# Interface mutations in a minibinder against a FAT domain

A helical protein surface poses a mixed chemical problem: a binder must cover exposed hydrophobic side chains while accommodating the acidic and basic groups between them. Here that surface belonged to the focal adhesion kinase targeting (FAT) domain, and the binder was a 66-residue miniprotein.

Target sequence: MEPIPTARLDRTHDKVCDVTTSVVAVMLLFQGVQQAKIENYVDLVKKVGLELRTLLTSVDQLVPHFPPSTHREVEMADKVLSKDMAELVSALKLAERYSNTTLDNEYRKGMLSAAHILAMNAKNLLDVLDHVRIQHPHVKVYFSSSNRS

Starting binder: DDEDLLRALSLLSPSAVERRFRAFGKDSDDPEIFLSLFQAFLGSKDADDEVFRVFREALFRKVESL

Predicted structure:
């Protein structure tokens, strides 16, 4: 019988990397493209949202298999990321509203800040999931006899 | 009043929260209203995982509709 939670945890780790990559792409577009239309940012934010929805759904399905001592930390990381996504959507709508005004740069920077916070907290979820791996003893047994470093 | 809204949200069932959020989402494109509702939920004493999932799903439906 395969250890299903370990394999799903690895796939969830990959999904966090995908979310982080998508957010970095949004940040680079904000920084590097003056003629970028707000519709291009909308498409990227939608992509981040779809990836984050998939990620958090996977995390919800995995939490019952985690040690109970880790549940609060994982649940808090989920709520923080959900809040960050909401703030990114709010920042996008404000940037859209003010894109043809003298405040355009200010609201674009607001989107950049919201995206950066989301990326930071996605990386924090990686750290949380790595801590769960450490607390999963059957994964560690294979490496303890051969690990010299 | 934002404080009165926060108290009202903290007393609602998960389905009542979802219906109220959907009504705001349909009739308002104001991101500050959405964020206020979400922050009010996070400050609620009666918030539980079921209500949180209602808000999270509403968020992702809003993202899909951008």
């Amino acid at each position: 019988m395969e250890p299903i939670p370990t394999a799903r945890l690895d796939r969830t780790h990959d999904k966090v990397c995908d979310v982080t990559t998508s957010v970095v792409a949004v940040m680079l577009l904000f920084q590097g493209v003056q003629q970028a239309k707000i519709e291009n940012y909308v498409d990227l934010v939608k992509k981040v949202g779809l990836e984050l929805r998939t990620l958090l759904t996977s995390v919800d399905q995995l939490v019952p298999h985690f040690p109970p001592s880790t549940h609060r930390e994982v649940e808090m990381a989920d709520k923080v990321l959900s809040k960050d996504m909401a703030e990114l959507v709010s920042a996008l709508k404000l940037a859209e509203r003010y894109s043809n005004t003298t405040l355009d740069n200010e609201y674009r920077k607001g989107m950049l800040s919201a995206a950066h916070i989301l990326a930071m907290n996605a990386k924090n979820l990686l750290d949380v999931l790595d801590h769960v791996r450490i607390q999963h003893p059957h994964v560690k047994v294979y490496f303890s006899s051969s690990n010299r470093s | 009043d934002d404080e009165d809204l926060l108290r009202a949200l903290s007393l609602l069932s998960p389905s009542a929260v979802e219906r109220r959020f959907r009504a705001f989402g349909k009739d308002s494109d104001d991101p500050e209203i959405f964020l206020s509702l979400f922050q009010a939920f996070l400050g609620s004493k009666d918030a539980d995982d079921e209500v949180f999932r209602v808000f999270r799903e509403a968020l992702f439906r809003k993202v899909e509709s951008l």

All structures and binding outcomes below were computed, and none was measured. Binder helices 3 and 4 formed most of the starting interface. Each trial mutated the parent sequence, meaning the best design up to that point. Mutated positions always belong to the binder.

## Trial 1: F38Y, F52Y, E57K, L66M

Binder F38 lay against target S82, K83 and A86, and F52 against target D78, K79 and S82. E57 paired with target R53, and terminal L66 contacted target K46. The variant was predicted to be far less able to bind. No reliable complex emerged. E57K put like charges together, a plausible cost, although it was not tested alone.

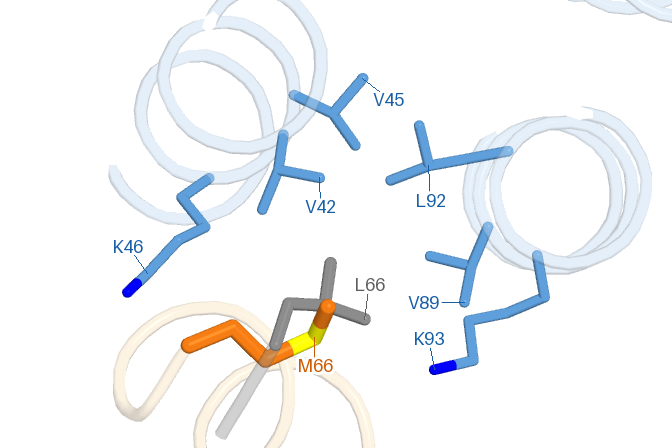
L66M superposed on the parent pose near target V42, K46 and L92, with the old side chain gray, the new one orange and target residues blue. Throughout, dashed lines are the polar contacts of just the one model drawn; the text goes by what most predictions agree on, which may be fewer bonds.

## Trial 2: P31Q, L35S, R56H, L59H

P31 touched target S90 and K93, L35 covered target A86 and E87, and L59 covered target S82, M85 and A86. R56 formed salt bridges with target D60 and D78. With these mutations, the binder ranked far below the parent sequence in predicted binding. Its placement was uncertain, perhaps because hydrophobic contacts and charge pairs were removed together.

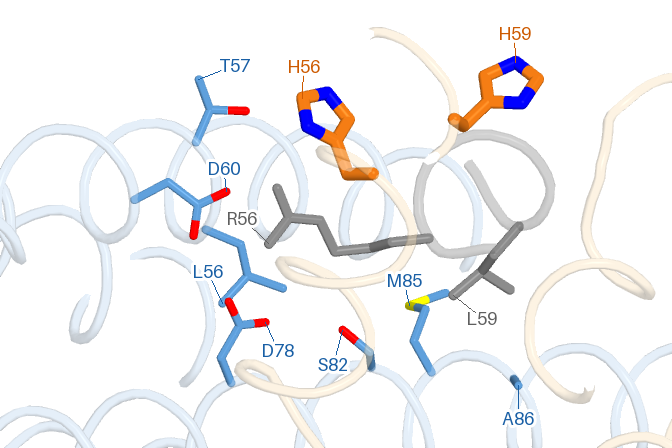
R56H and L59H superposed on the parent pose near target D60, D78, M85 and A86.

## Trial 3: E32S

E32, in helix 3, only grazed target S90. Taken alone, E32S was expected to bind less tightly than the parent sequence, and it gave no dependable pose. So slight a contact did not explain the loss, though the negative charge may have complemented basic target residues nearby.

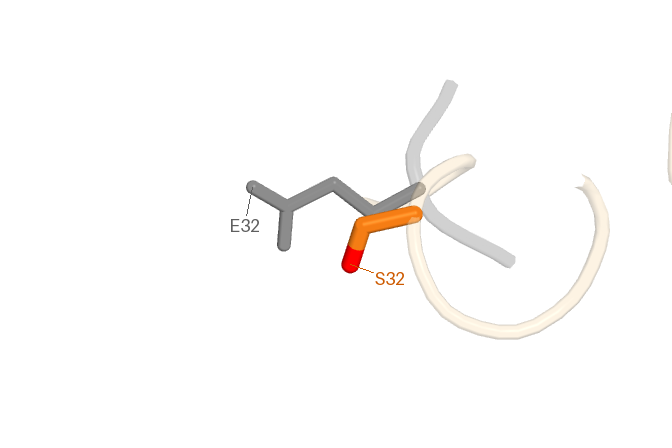
E32S, with no target residue close enough to be drawn.

## Trial 4: D49N

D49, in helix 4, sat close to the like charge of target E75. The D49N variant was predicted to be better able to bind and became the parent sequence. N49 formed a hydrogen bond to target K79. The neutral amide probably relieved repulsion while preserving the size and polarity of aspartate.

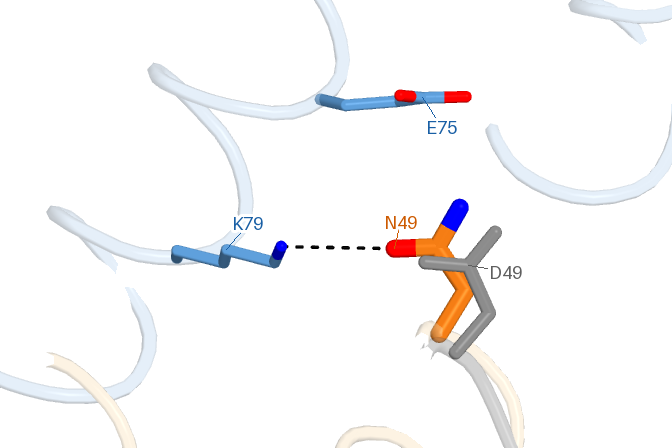
D49N with target E75 and K79.

## Trial 5: F38N, L42W, R53N, R56M

F38 rested on target S82, K83 and A86, and L42 on target K79 and K83. Binder R53 and R56 both paired with target D60, and R56 also with target D78. The predictions placed this variant far below the parent sequence, without a trustworthy pose. Neutralizing both arginines may have left the target's acids unpartnered, but the helix 3 changes could also have contributed.

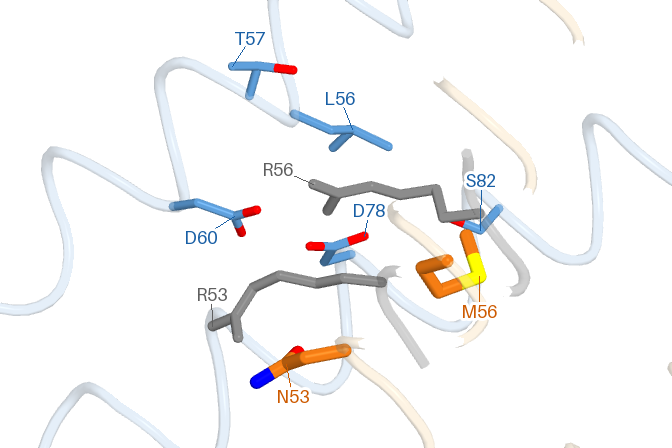
R56M and R53N superposed on the parent pose near target L56, D60 and D78.

## Trial 6: F60R

F60, in helix 4, nestled against target G49, L52, R53 and L56. On its own, F60R was expected to bind far less tightly, and the model could not place it with confidence. Glycine leaves room on a helix surface that a flat ring can fill. Arginine probably suited this leucine-lined hollow poorly and brought positive charge toward target R53.

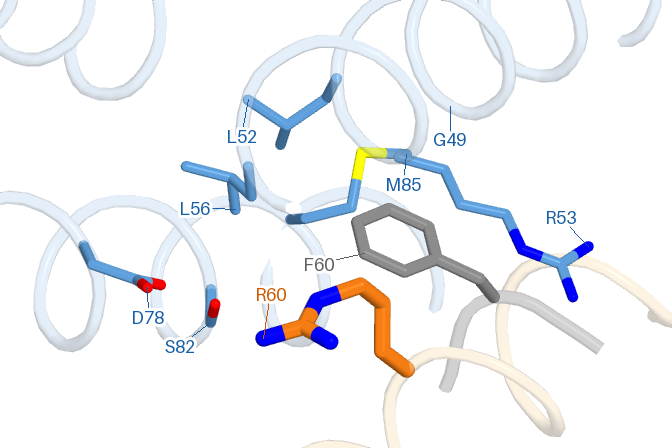
F60R superposed on the parent pose near target G49, L52, R53 and L56.

## Trial 7: P31I, F60D, K62Q, L66M

P31 touched target S90 and K93, F60 occupied the hollow at target G49, and L66 contacted target K46 and L92. K62 had no persistent partner. The variant was computed to be far less able to bind, and its pose was unresolved. A carboxylate in place of the F60 ring was a likely, though unisolated, cause.

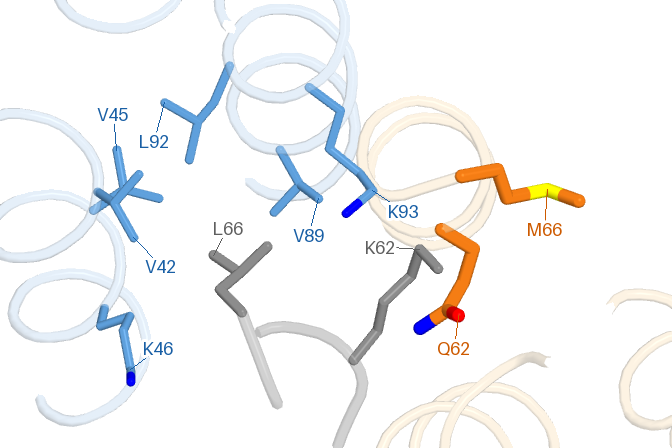
L66M and K62Q superposed on the parent pose near target K46, V89 and L92.

## Trial 8: Q39I, A47P, F52Y

Q39 lay on target K83 and hydrogen-bonded to target E87. Loop residue A47 brushed target K79, and F52 covered target D78, K79 and S82. With these mutations, the binder ranked far above the parent sequence in predicted binding and replaced it.

Y52 kept the ring contacts and added hydrogen bonds to target S82 and to both the side chain and backbone of target D78. I39 packed against target A86 and E87, and the P47 backbone hydrogen-bonded to target K79. Binder L35 shifted from target E87 toward V89 and S90, L66 reached target V89, and P31 lost its packing. The tyrosine hydroxyl plausibly suited its polar surroundings, and proline may have stiffened the loop. The credit could not be divided, and F52Y had also appeared in the unfavorable combination of trial 1.

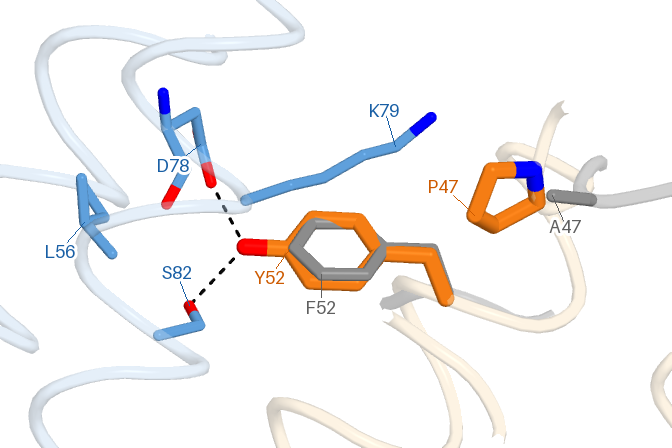
F52Y and A47P with target D78, K79 and S82.

## Trial 9: F38Y, F60Y, L66F

F38 covered target S82 and A86, F60 filled the hollow at target G49, and L66 touched target K46 and V89. Together, the mutations were expected to weaken binding greatly. No credible pose was obtained. The added hydroxyls may have lacked room or partners at these sites, and the larger terminal residue could also have interfered.

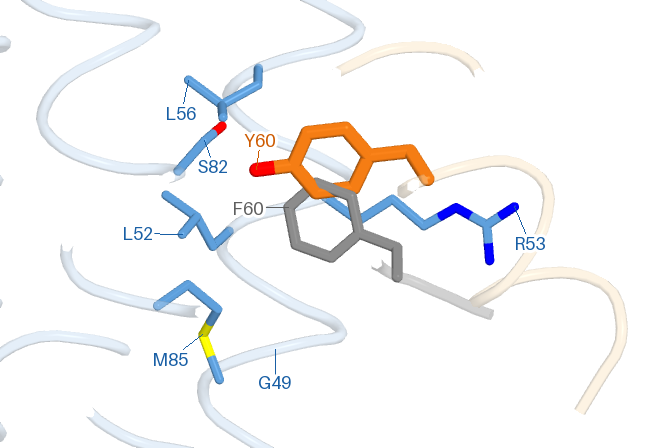
F60Y superposed on the parent pose near target G49, L52 and L56.

## Trial 10: L35I, E57W, F60L

L35 lay across target A86, V89 and S90, E57 paired with target R53, and F60 sat beside target L52 and L56. The variant was predicted to be far less able to bind and had no settled pose. Both L35I and F60L preserved hydrophobicity, so altered shape or the lost salt bridge may have been responsible.

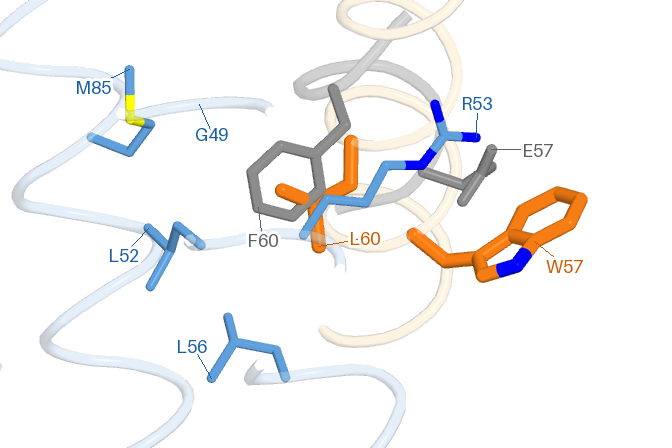
F60L and E57W superposed on the parent pose near target G49, R53 and L56.

## Trial 11: E32D

In this parent sequence, E32 formed a salt bridge with target R97. With E32D, the binder ranked alongside it in predicted binding, and the mutation was not retained. D32 lost that bridge and only skimmed target K93, while binder D46 gained a bridge to target R72. Set beside E32S, this suggested that charge mattered more here than length.

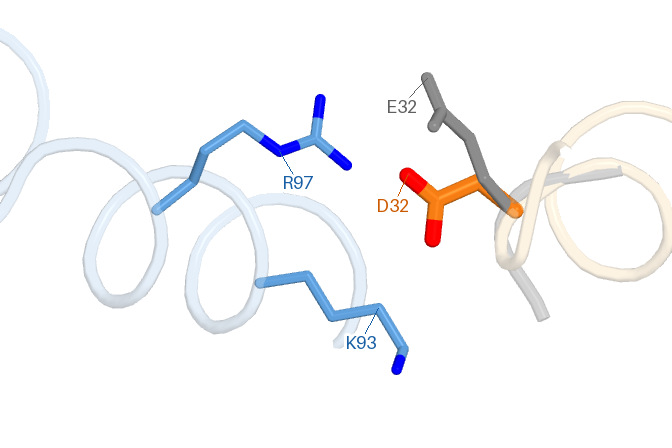
E32D with target K93 and R97.

## Trial 12: N49Y, R56Y, L66D

N49 hydrogen-bonded to target E75 and K79, R56 bridged target D60 and D78, and L66 rested on target K46 and V89. This combination was expected to bind far less tightly, and its docking was unreliable. Tyrosine could not replace the charge of R56, one possible reason among the three changes.

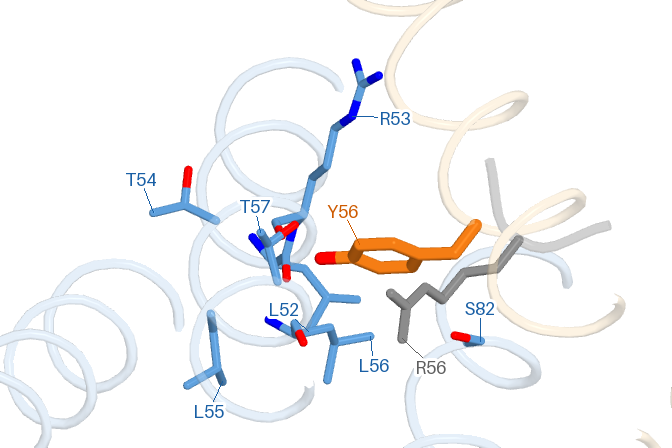
R56Y superposed on the parent pose near target L56, T57 and S82.

## Trial 13: E32P, I39M, Y52F, R56K

E32 paired with target R97, and I39 covered target A86 and E87. Y52 hydrogen-bonded to target D78 and S82, and R56 bridged target D60 and D78. The variant was computed to be far less able to bind, with no well-defined complex. Lysine kept the charge but may have spanned the acids poorly. The missing hydroxyl or a proline within helix 3 could equally have mattered.

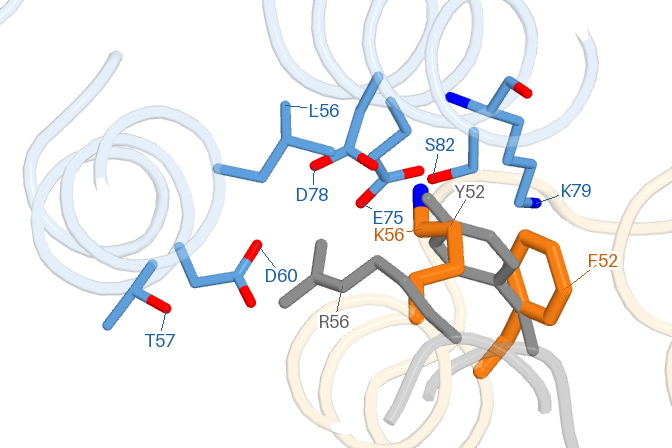
Y52F and R56K superposed on the parent pose near target D60, D78 and S82.

## Trial 14: E32P, L42I, R53K, F60G

Binder E32 and R53 paired with target R97 and D60, respectively. L42 lay on target K79, S82 and K83, and F60 over target G49. The predictions ranked this variant far below the parent sequence and left its position uncertain. Glycine presumably emptied the hollow, and both it and proline tend to destabilize helices.

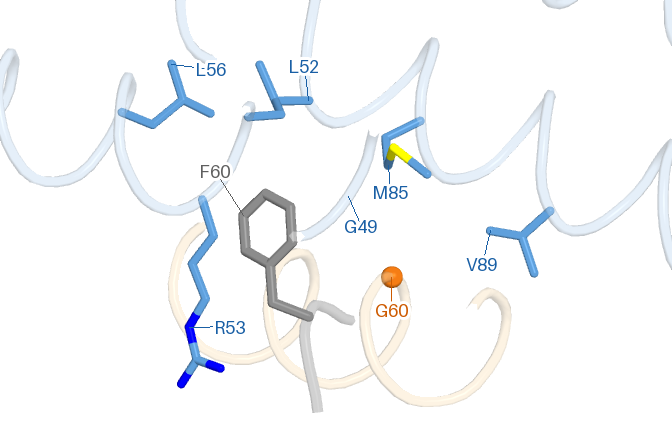
F60G superposed on the parent pose near target G49, L52 and L56.

## Trial 15: S28D

S28, in helix 3, had no lasting target contact. Taken alone, S28D was expected to bind about as tightly as the parent sequence and was not kept. D28 also found no partner, which probably explained the neutral result. Contacts appeared elsewhere, between binder P31 and target K93 and between binder D46 and target R72.

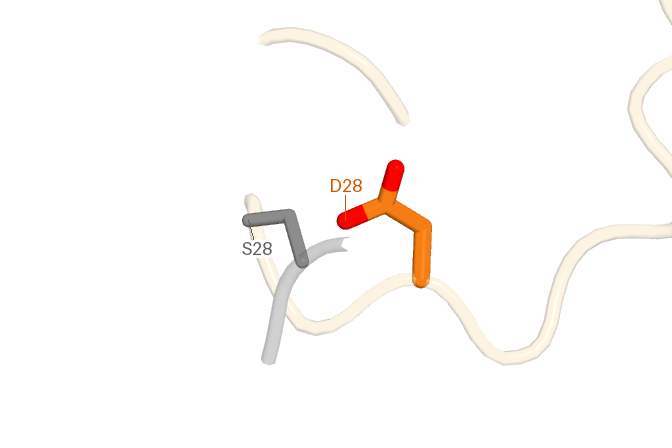
S28D with the earlier binder superposed on the new pose and no target residue close enough to be drawn.

## Trial 16: P31Q, E32D, K62L, V63I

P31 lightly touched target K93, E32 paired with target R97, K62 had no stable contact, and V63 rested on target M85. The variant was predicted to be better able to bind and became the parent sequence.

Q31 hydrogen-bonded to target K93, and D32 formed salt bridges with target K93 and R97. Binder S28 gained a hydrogen bond to that lysine, and L35 packed against it. I63 reached target G49 and V89 as well as M85, while L62 grazed target V89. Fuller hydrophobic coverage and better pairing of the lysine may both have helped. Only E32D had been tested alone, with little predicted effect.

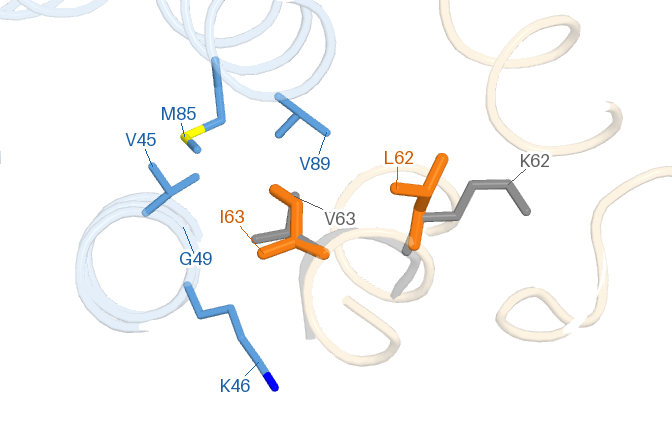
V63I and K62L with target G49, M85 and V89.

## Trial 17: D2N

D2, in helix 1, made no consistent target contact. With D2N, the binder ranked alongside the parent sequence in predicted binding, and the mutation was not adopted. N2 likewise had no partner, as would be expected away from the interface.

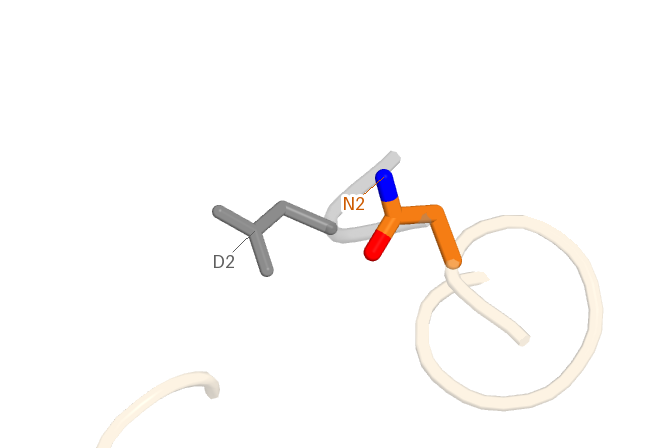
D2N, with no target residue close enough to be drawn.

## Resulting design

The best design came from trial 16 and carried P31Q, E32D, Q39I, A47P, D49N, F52Y, K62L and V63I. Its predicted binding was far better than that of the starting binder, and its interface was modelled with confidence.

Final binder: DDEDLLRALSLLSPSAVERRFRAFGKDSDDQDIFLSLFIAFLGSKDPDNEVYRVFREALFRLIESL

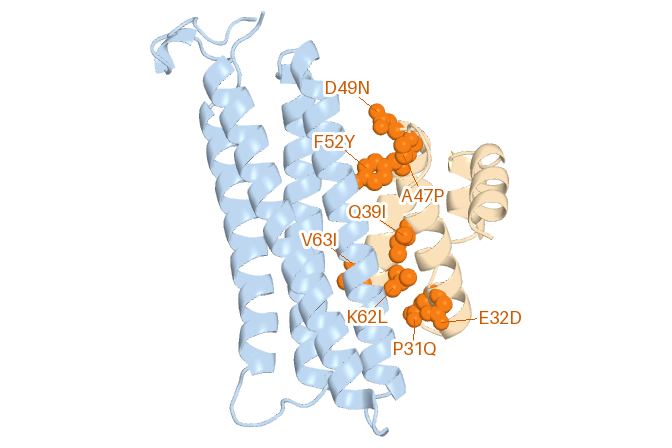
The final complex, with the target pale blue, the binder pale orange and side chains that differ from the start shown as orange spheres.

## What the predictions favored at this site

The predictions favored a hydrophobic center, with binder F60 in the hollow at target G49 and L52, and L35, F38, I39, L59 and I63 over the patch around target M85, A86 and V89. Binder L42 extended this cover to target K79 and K83.

Around that center, the favored groups matched the target's polar residues. Binder R53 and R56 met the acidic patch of target D60 and D78, while E57 and E64 met target R53. An acid at binder position 32, accompanied by S28 and Q31, faced target K93 and R97. Binder Y52 hydrogen-bonded to target D78 and S82, N49 and the P47 backbone engaged target K79, and the L66 backbone engaged target K46.

Single mutations argued against an acid at binder position 49, serine at 32 and arginine at 60. Every variant that replaced F38, R56 or F60 was predicted to bind far worse, even with similar side chains, although all except F60R included other mutations.